Mutating a nanobody against a Telluria group phasin

A tryptophan on a helix near the N terminus is the landmark of this site, with tyrosine and phenylalanine rings farther along. The target is a phasin protein from the Telluria group, and the binder is a 126-residue nanobody. All structures are computed, and every verdict on binding is a prediction from the modelled interface rather than a measurement.

Target sequence: MANPNMDGYWLAFSQAYFAADQERDYFEGLAKSSILEEDKIRFFQAALQLKGLVSQMESANAAAIDRFNKTSLKGPSDDTLATAKTLATAFAAKIAVTAKTQTAVTLTTKFLSEWTKLGAD

Starting nanobody: DVQLVESGGGLVQAGGSLRLSCAASGFTSNNNIMYWGRQAPGKGREWVSGINWKGTPIAYASSVKGRFTISRDNAKNTLYLQMNNLKPEDTALYYCVKIVIRSDRGRGIIDPFEYWGQGTQVTVSS

Predicted structure:
């Protein structure tokens, strides 16, 4: 199969997207198993925030794909692909080990901010 | 061990419809994301539409939005693309891709792997 940068891009996005949703699911599980009401609320709210951020990741991905499809390559440049791979790998590794709700939300928010810039100038 | 086989392509008049299928074998997990791509003669590959493991479409290319519908049936291990109001510019080899994501949350490992189908030809005549 050819060396398509769009395929590498989609793989990188999928890695980050799955990692974010796994963290959402993890906090949802913690909310259900927590004894203290304050903990239940904290974990459920984090899961809800991550659910919204995962939805925004879907929108950012759609916008990026639209930009890439308007190019002659029908995909990101080599530099854009390298950036996507770096962002996704770093994010997935960090979020997969965090149990702190605000850290997970902050990491995902920062990732989304950087991801939204892919392929834009 | 995972194989993807597309079907449902063919020759159709402009304005017509086709339904593509991508049957997966060796698949045992819902931990995956799938998408359709297409490649017209002499052009680069174009990503068309993707769908998450819950059966929710993630995105559509603007050129097909409103005309194409992606769906999946996890019980049948099959991905679908309903293509309506087809245009000559939709002529392409259509292929499906499955991304299987293996993870080890405790060790920070998210390890995606992709499988490719060979594609099914769609030709839209004017």

Numbering is sequential along each chain and follows no antibody scheme. At the start, binder Ile33, Tyr35, Trp47, Ile58 and Ile99 surround the target's tryptophan, Trp10, while CDR3 reaches past target Phe18 to Glu23 and Ala96. Each trial makes a mutation in the parent, the best nanobody so far.

Trial 1. With phenylalanine in place of Ile101 in CDR3, predicted affinity rises. The isoleucine lies against target Ser14 and Phe18, and the ring keeps both and adds Gln15. Broader coverage of the helix probably outweighs the contact lost between binder Ile99 and target Ser14. Phe101 is carried forward.

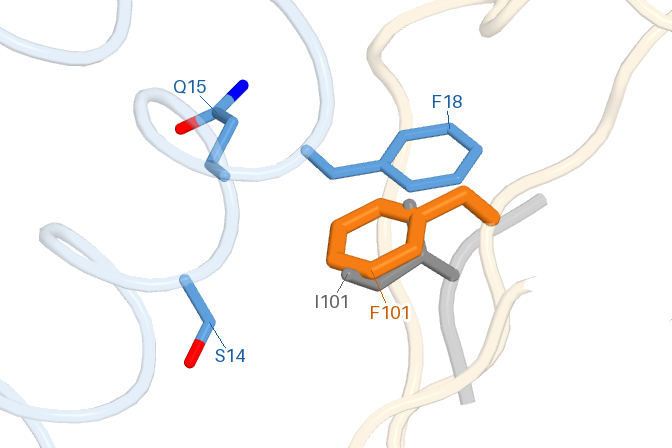
Phenylalanine in place of Ile101, with the old side chain gray, the new one orange, and target Ser14, Gln15 and Phe18 blue. Dashes in these pictures mark polar contacts in a single prediction; the description keeps to bonds found in a majority of the models.

Trial 2. Phenylalanine in place of Ile33 in CDR1 leaves predicted affinity about level. Either side chain meets target Trp10, Ser14 and Tyr17, so the ring finds no new partner. Gains elsewhere, including a salt bridge from binder Lys54 to target Asp21, bring no clear benefit, and the parent stays.

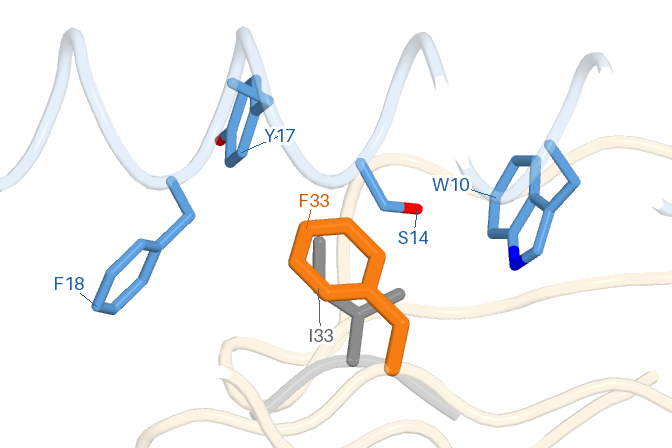
Phenylalanine in place of Ile33, beside target Trp10, Ser14, Tyr17 and Phe18.

Trial 3. With serine in place of Pro57 in CDR2, the nanobody is predicted to bind far worse. Neither residue holds a consistent contact with the target, but the pose shifts. Binder Ile33 and Trp53 leave target Tyr17, and Trp53 also leaves target Asp21. Proline restricts the backbone, so it may help hold this parent's loop in position. It is retained.

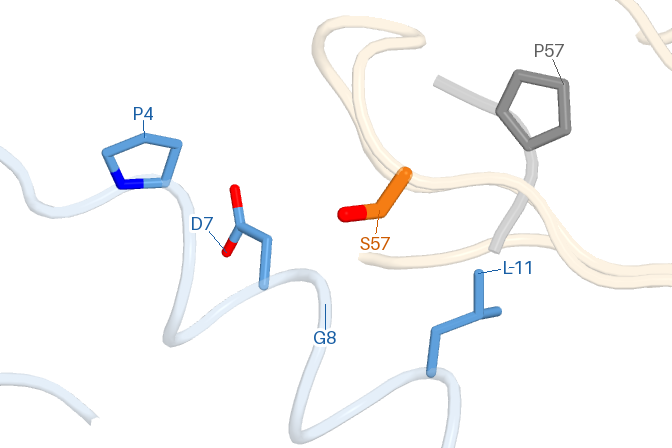
Serine in place of Pro57, with the old binder overlaid on the new pose and target Pro4, Asp7, Gly8 and Leu11 drawn.

Trial 4. Tyrosine goes in place of Ser103 in CDR3, and the modelled interface improves. Serine only grazes target Gln22, whereas tyrosine rests against both Gln22 and Phe18. The larger ring plausibly covers surface that serine cannot reach. Binder Tyr35 and Glu46 also gain contacts with target Asp7 and Ala2, respectively. Tyr103 joins the parent.

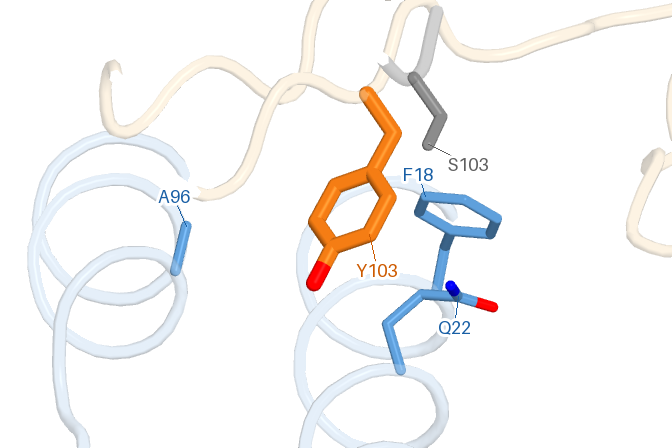
Tyrosine in place of Ser103, with target Phe18, Gln22 and Ala96.

Trial 5. With aspartate in place of Gly108 in CDR3, predicted affinity falls. Glycine skims target Ala93, Ala96 and Val97, while aspartate keeps only a faint contact with Ala93. These nonpolar side chains offer a carboxylate no partner, and the loop may also need glycine's small size or flexibility. The mutation is dropped.

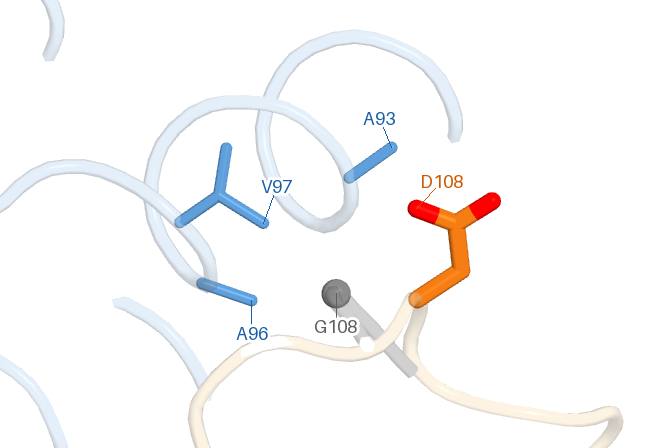
Aspartate in place of Gly108, near target Ala93, Ala96 and Val97.

Trial 6. Tyrosine in place of Arg105 in CDR3 makes the modelled interface deteriorate. On the target, arginine forms a salt bridge with Glu23, lies against Tyr26 and Ala96, and hydrogen-bonds to the backbone of Ala96 and Thr98. Tyrosine makes no lasting contact, suggesting that this spot needs arginine's reach, charge and hydrogen-bond donors. Arg105 stays.

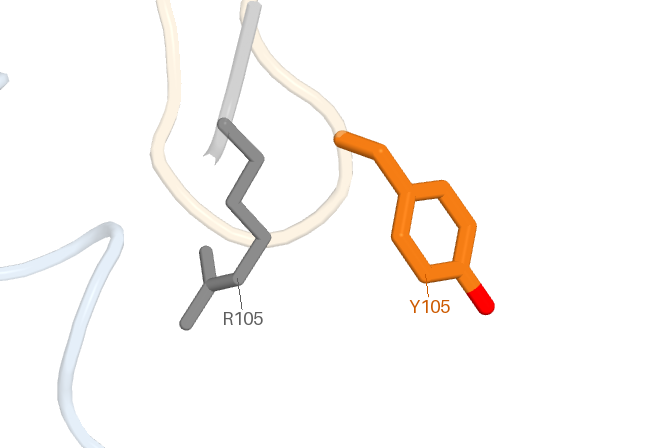
Tyrosine in place of Arg105, with the old binder overlaid on the new pose and no target residue near enough to draw.

Trial 7. Leucine in place of Ile33 is predicted to bind about as well as the parent. It keeps target Ser14 and exchanges Trp10 for Tyr17. Trading one aromatic neighbour for another appears to be an even swap, and the mutation is not kept.

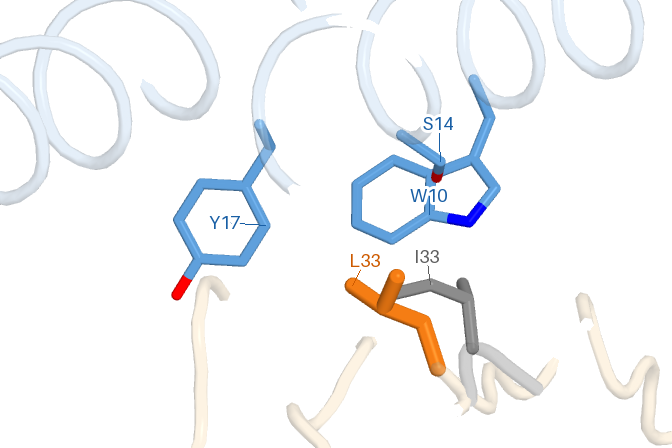
Leucine in place of Ile33, with target Trp10, Ser14 and Tyr17.

Trial 8. With leucine in place of Ile110 in CDR3, predicted affinity holds steady. The backbone hydrogen bond to target Gln15 survives, as does packing against Phe18 and Ala19. The side chain gives up target Ala92 and Ala96 and leans on Gln15 instead. Either aliphatic shape seems to serve, and Ile110 remains.

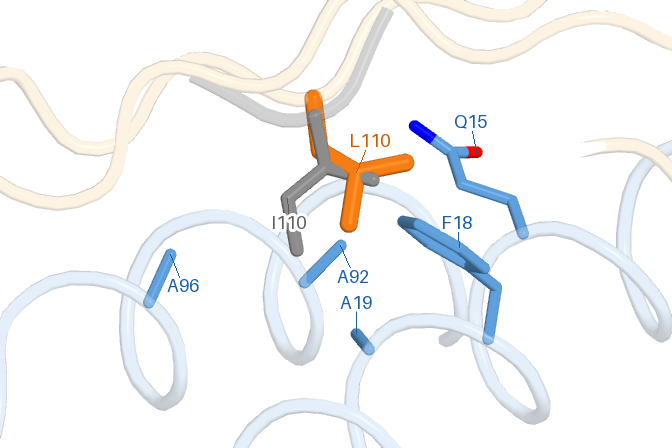
Leucine in place of Ile110, among target Gln15, Phe18, Ala19, Ala92 and Ala96.

Trial 9. Leucine in place of Gly108 gives a design predicted to bind worse. Glycine's light contacts with target Ala93, Ala96 and Val97 give way to packing against Phe18 and Ala19. However, binder Arg105 loses its salt bridge to target Glu23, and binder Asn52 loses target Tyr17. Together with the aspartate result, this suggests that a side chain here disturbs the wider fit. Gly108 stays.

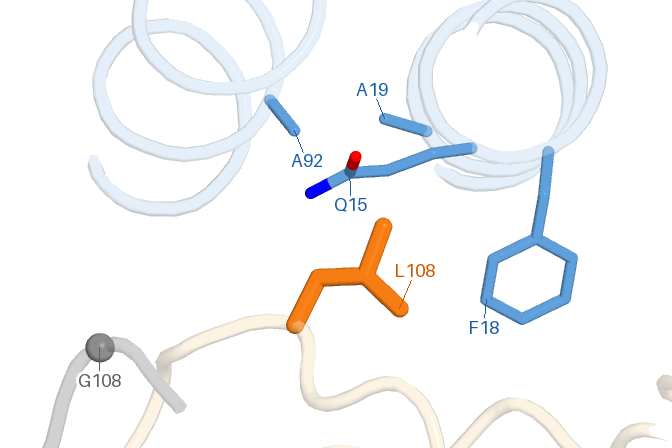
Leucine in place of Gly108, with the old binder overlaid on the new pose and target Gln15, Phe18, Ala19 and Ala92 drawn.

Trial 10. With glycine in place of Asn52 in CDR2, predicted affinity rises. Asparagine touches and hydrogen-bonds to target Tyr17, while glycine has no stable contact of its own. Its neighbours take over: binder Thr56 now hydrogen-bonds to that tyrosine, and binder Pro57 settles against it. Removing the side chain may let the loop sit better, despite losses that include the salt bridge from binder Lys65 to target Asp66. Gly52 is carried forward.

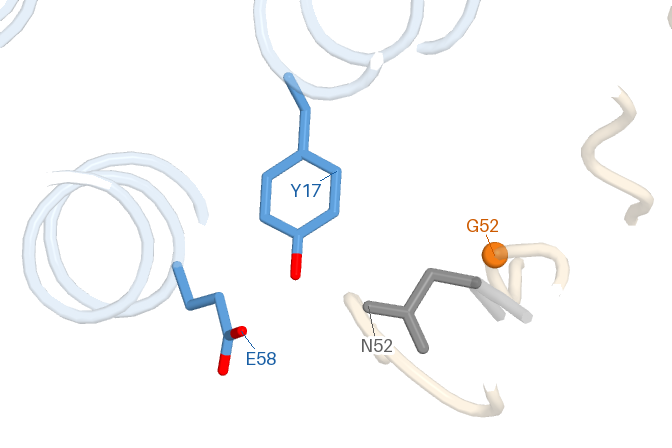
Glycine in place of Asn52, with target Tyr17 and Glu58.

Trial 11. Valine goes in place of Phe101, and the modelled interface deteriorates. In this parent the ring spans target Leu11, Ser14, Gln15 and Phe18, whereas valine reaches only Phe18. The lost coverage, with no nearby gain to offset it, probably explains the decline. Phe101 is retained.

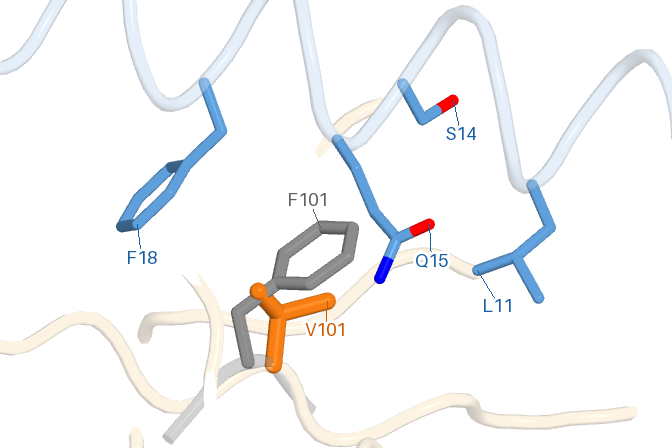
Valine in place of Phe101, with target Leu11, Ser14, Gln15 and Phe18.

Trial 12. Phenylalanine in place of Ile33, now in a parent carrying Tyr103 and Gly52, is predicted to bind better. Isoleucine meets target Trp10 and Ser14, while the ring meets Ser14, Tyr17 and Phe18. Binder Thr56 gains a hydrogen bond to target Glu58, and the Lys65 salt bridge returns. The contrast with trial 2 may reflect room opened by Gly52, though no variant separates its influence from that of Tyr103. Phe33 joins the parent.

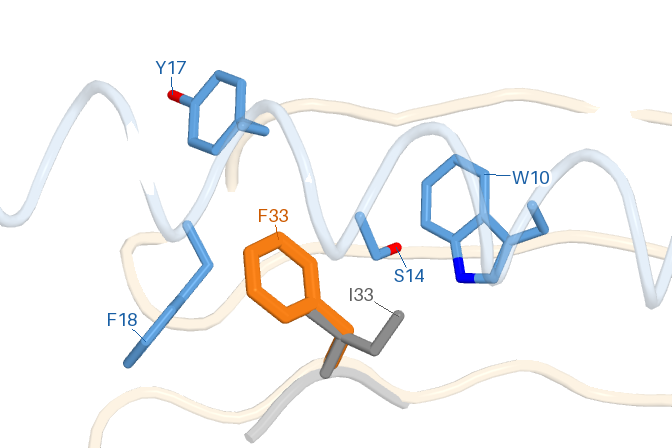
Phenylalanine in place of Ile33, with target Trp10, Ser14, Tyr17 and Phe18.

Trial 13. Asparagine in place of Phe101 leaves predicted affinity essentially unchanged. Like valine, it keeps only target Phe18, giving up Ser14 and Gln15. This time, however, binder Phe33 shifts from target Phe18 to Trp10 and Phe13, and the backbone of binder Met34 hydrogen-bonds to target Trp10. These gains may compensate for the missing ring. The parent stays.

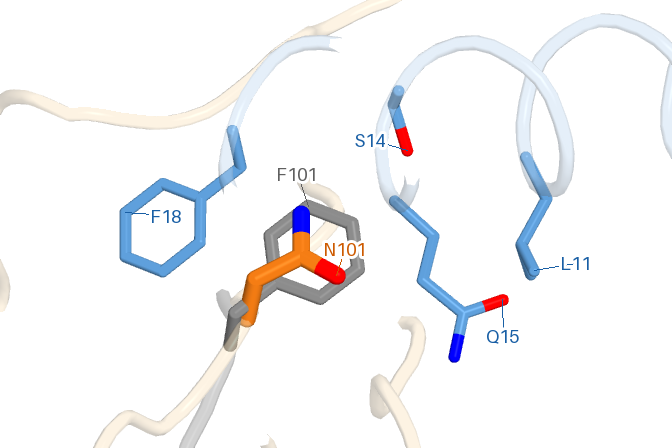
Asparagine in place of Phe101, with target Leu11, Ser14, Gln15 and Phe18.

Trial 14. With threonine in place of Pro57, the modelled interface is about as good as before. Proline by now touches target Trp10, Phe13, Tyr17 and Glu58, and threonine keeps only Phe13. Binder Phe33 and Met34 adjust as in trial 13, perhaps covering the loss. Both the replacement and the parent differ from trial 3, so either could explain the milder result. Pro57 remains.

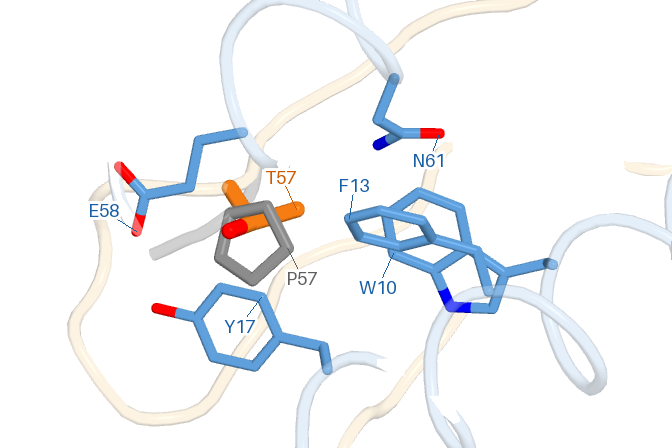
Threonine in place of Pro57, with target Trp10, Phe13, Tyr17, Glu58 and Asn61.

Trial 15. Tyrosine in place of Arg107 in CDR3 makes no clear difference to predicted affinity. Both side chains merely brush target Val97, so this position seems peripheral. Binder Arg105 loses its packing against target Ala96 at no evident cost. The mutation is not kept.

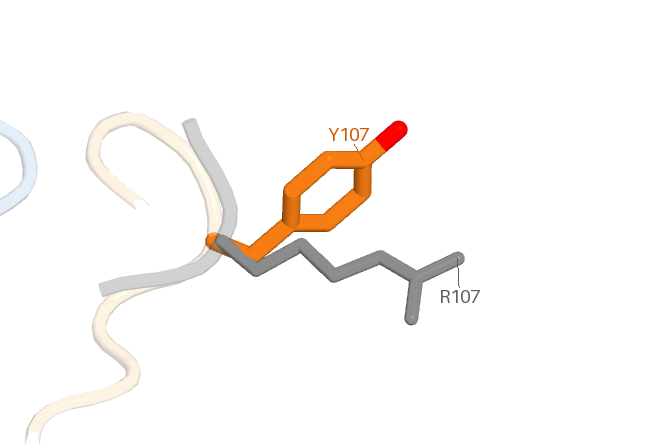
Tyrosine in place of Arg107, with no target residue close enough to show.

Trial 16. With methionine in place of Asn31 in CDR1, predicted binding stays much the same. Both residues lie against target Phe18. Binder Trp53 gains target Tyr17 and Phe18, while binder Phe33 trades target Phe18 for Trp10 and binder Pro57 leaves target Phe13. The packing appears simply to be redistributed, and Asn31 stays.

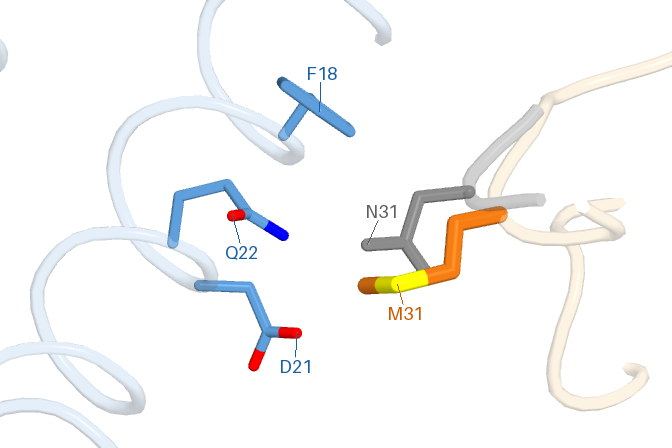
Methionine in place of Asn31, near target Phe18, Asp21 and Gln22.

Trial 17. Tyrosine in place of Gly50 in CDR2 leaves predicted affinity about where it is. Glycine scarcely reaches target Trp10, whereas tyrosine presses against Trp10 and Phe13 and hydrogen-bonds to Ser14. Elsewhere, binder Arg45 gains a salt bridge to target Asp7, while binder Lys65 loses its own and binder Trp47 loses a backbone hydrogen bond to target Asn3. The contacts do not clearly explain the lack of benefit. Gly50 remains.

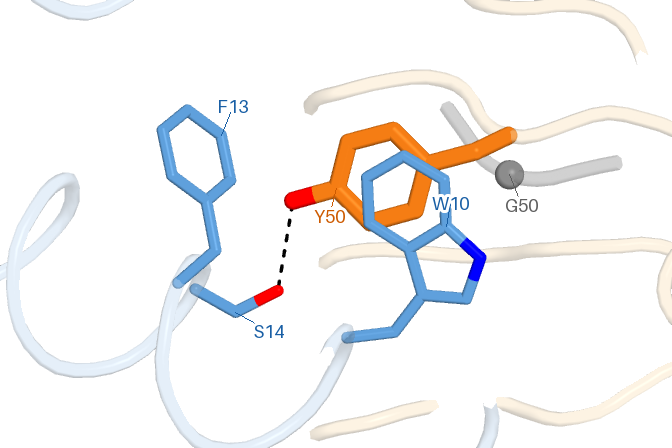
Tyrosine in place of Gly50, with target Trp10, Phe13 and Ser14.

The best design comes from trial 12 and carries Phe33, Gly52, Phe101 and Tyr103. It is predicted to bind far better than the starting nanobody, and its interface is modelled with confidence.

Final nanobody: DVQLVESGGGLVQAGGSLRLSCAASGFTSNNNFMYWGRQAPGKGREWVSGIGWKGTPIAYASSVKGRFTISRDNAKNTLYLQMNNLKPEDTALYYCVKIVFRYDRGRGIIDPFEYWGQGTQVTVSS

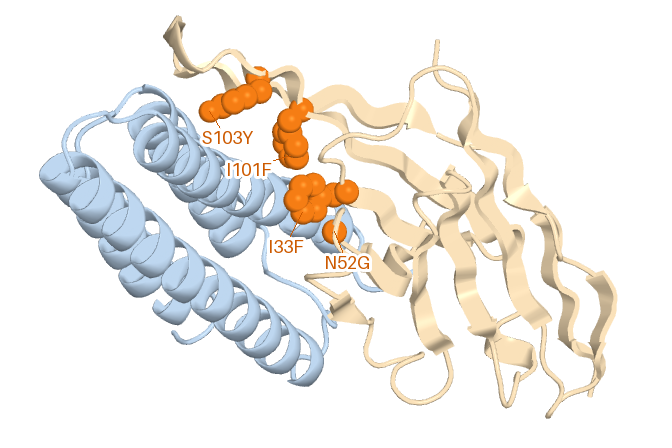
The whole final complex, with the target pale blue, the binder pale orange and the side chains that differ from the start as orange spheres.

Against this target, the predictions favor aromatic coverage of the helix from Ser14 to Gln22, with binder Phe33, Phe101 and Tyr103 converging on target Phe18. Context matters: the ring at 33 helps only in the later parent, and with it present, asparagine is tolerated at 101. In CDR2, glycine is favored at 52, with Pro57 lying against target Trp10, Phe13 and Tyr17. Binder Tyr35 and Trp47 also cover target Trp10, though neither is varied here.

In CDR3, the predictions favor arginine at 105 to engage target Glu23 and the Thr98 backbone, isoleucine or leucine at 110 over target Phe18 and Ala19, and glycine at 108. The binder residues they advise against, in the parents tested, are serine at 57, valine at 101, tyrosine at 105, and aspartate or leucine at 108.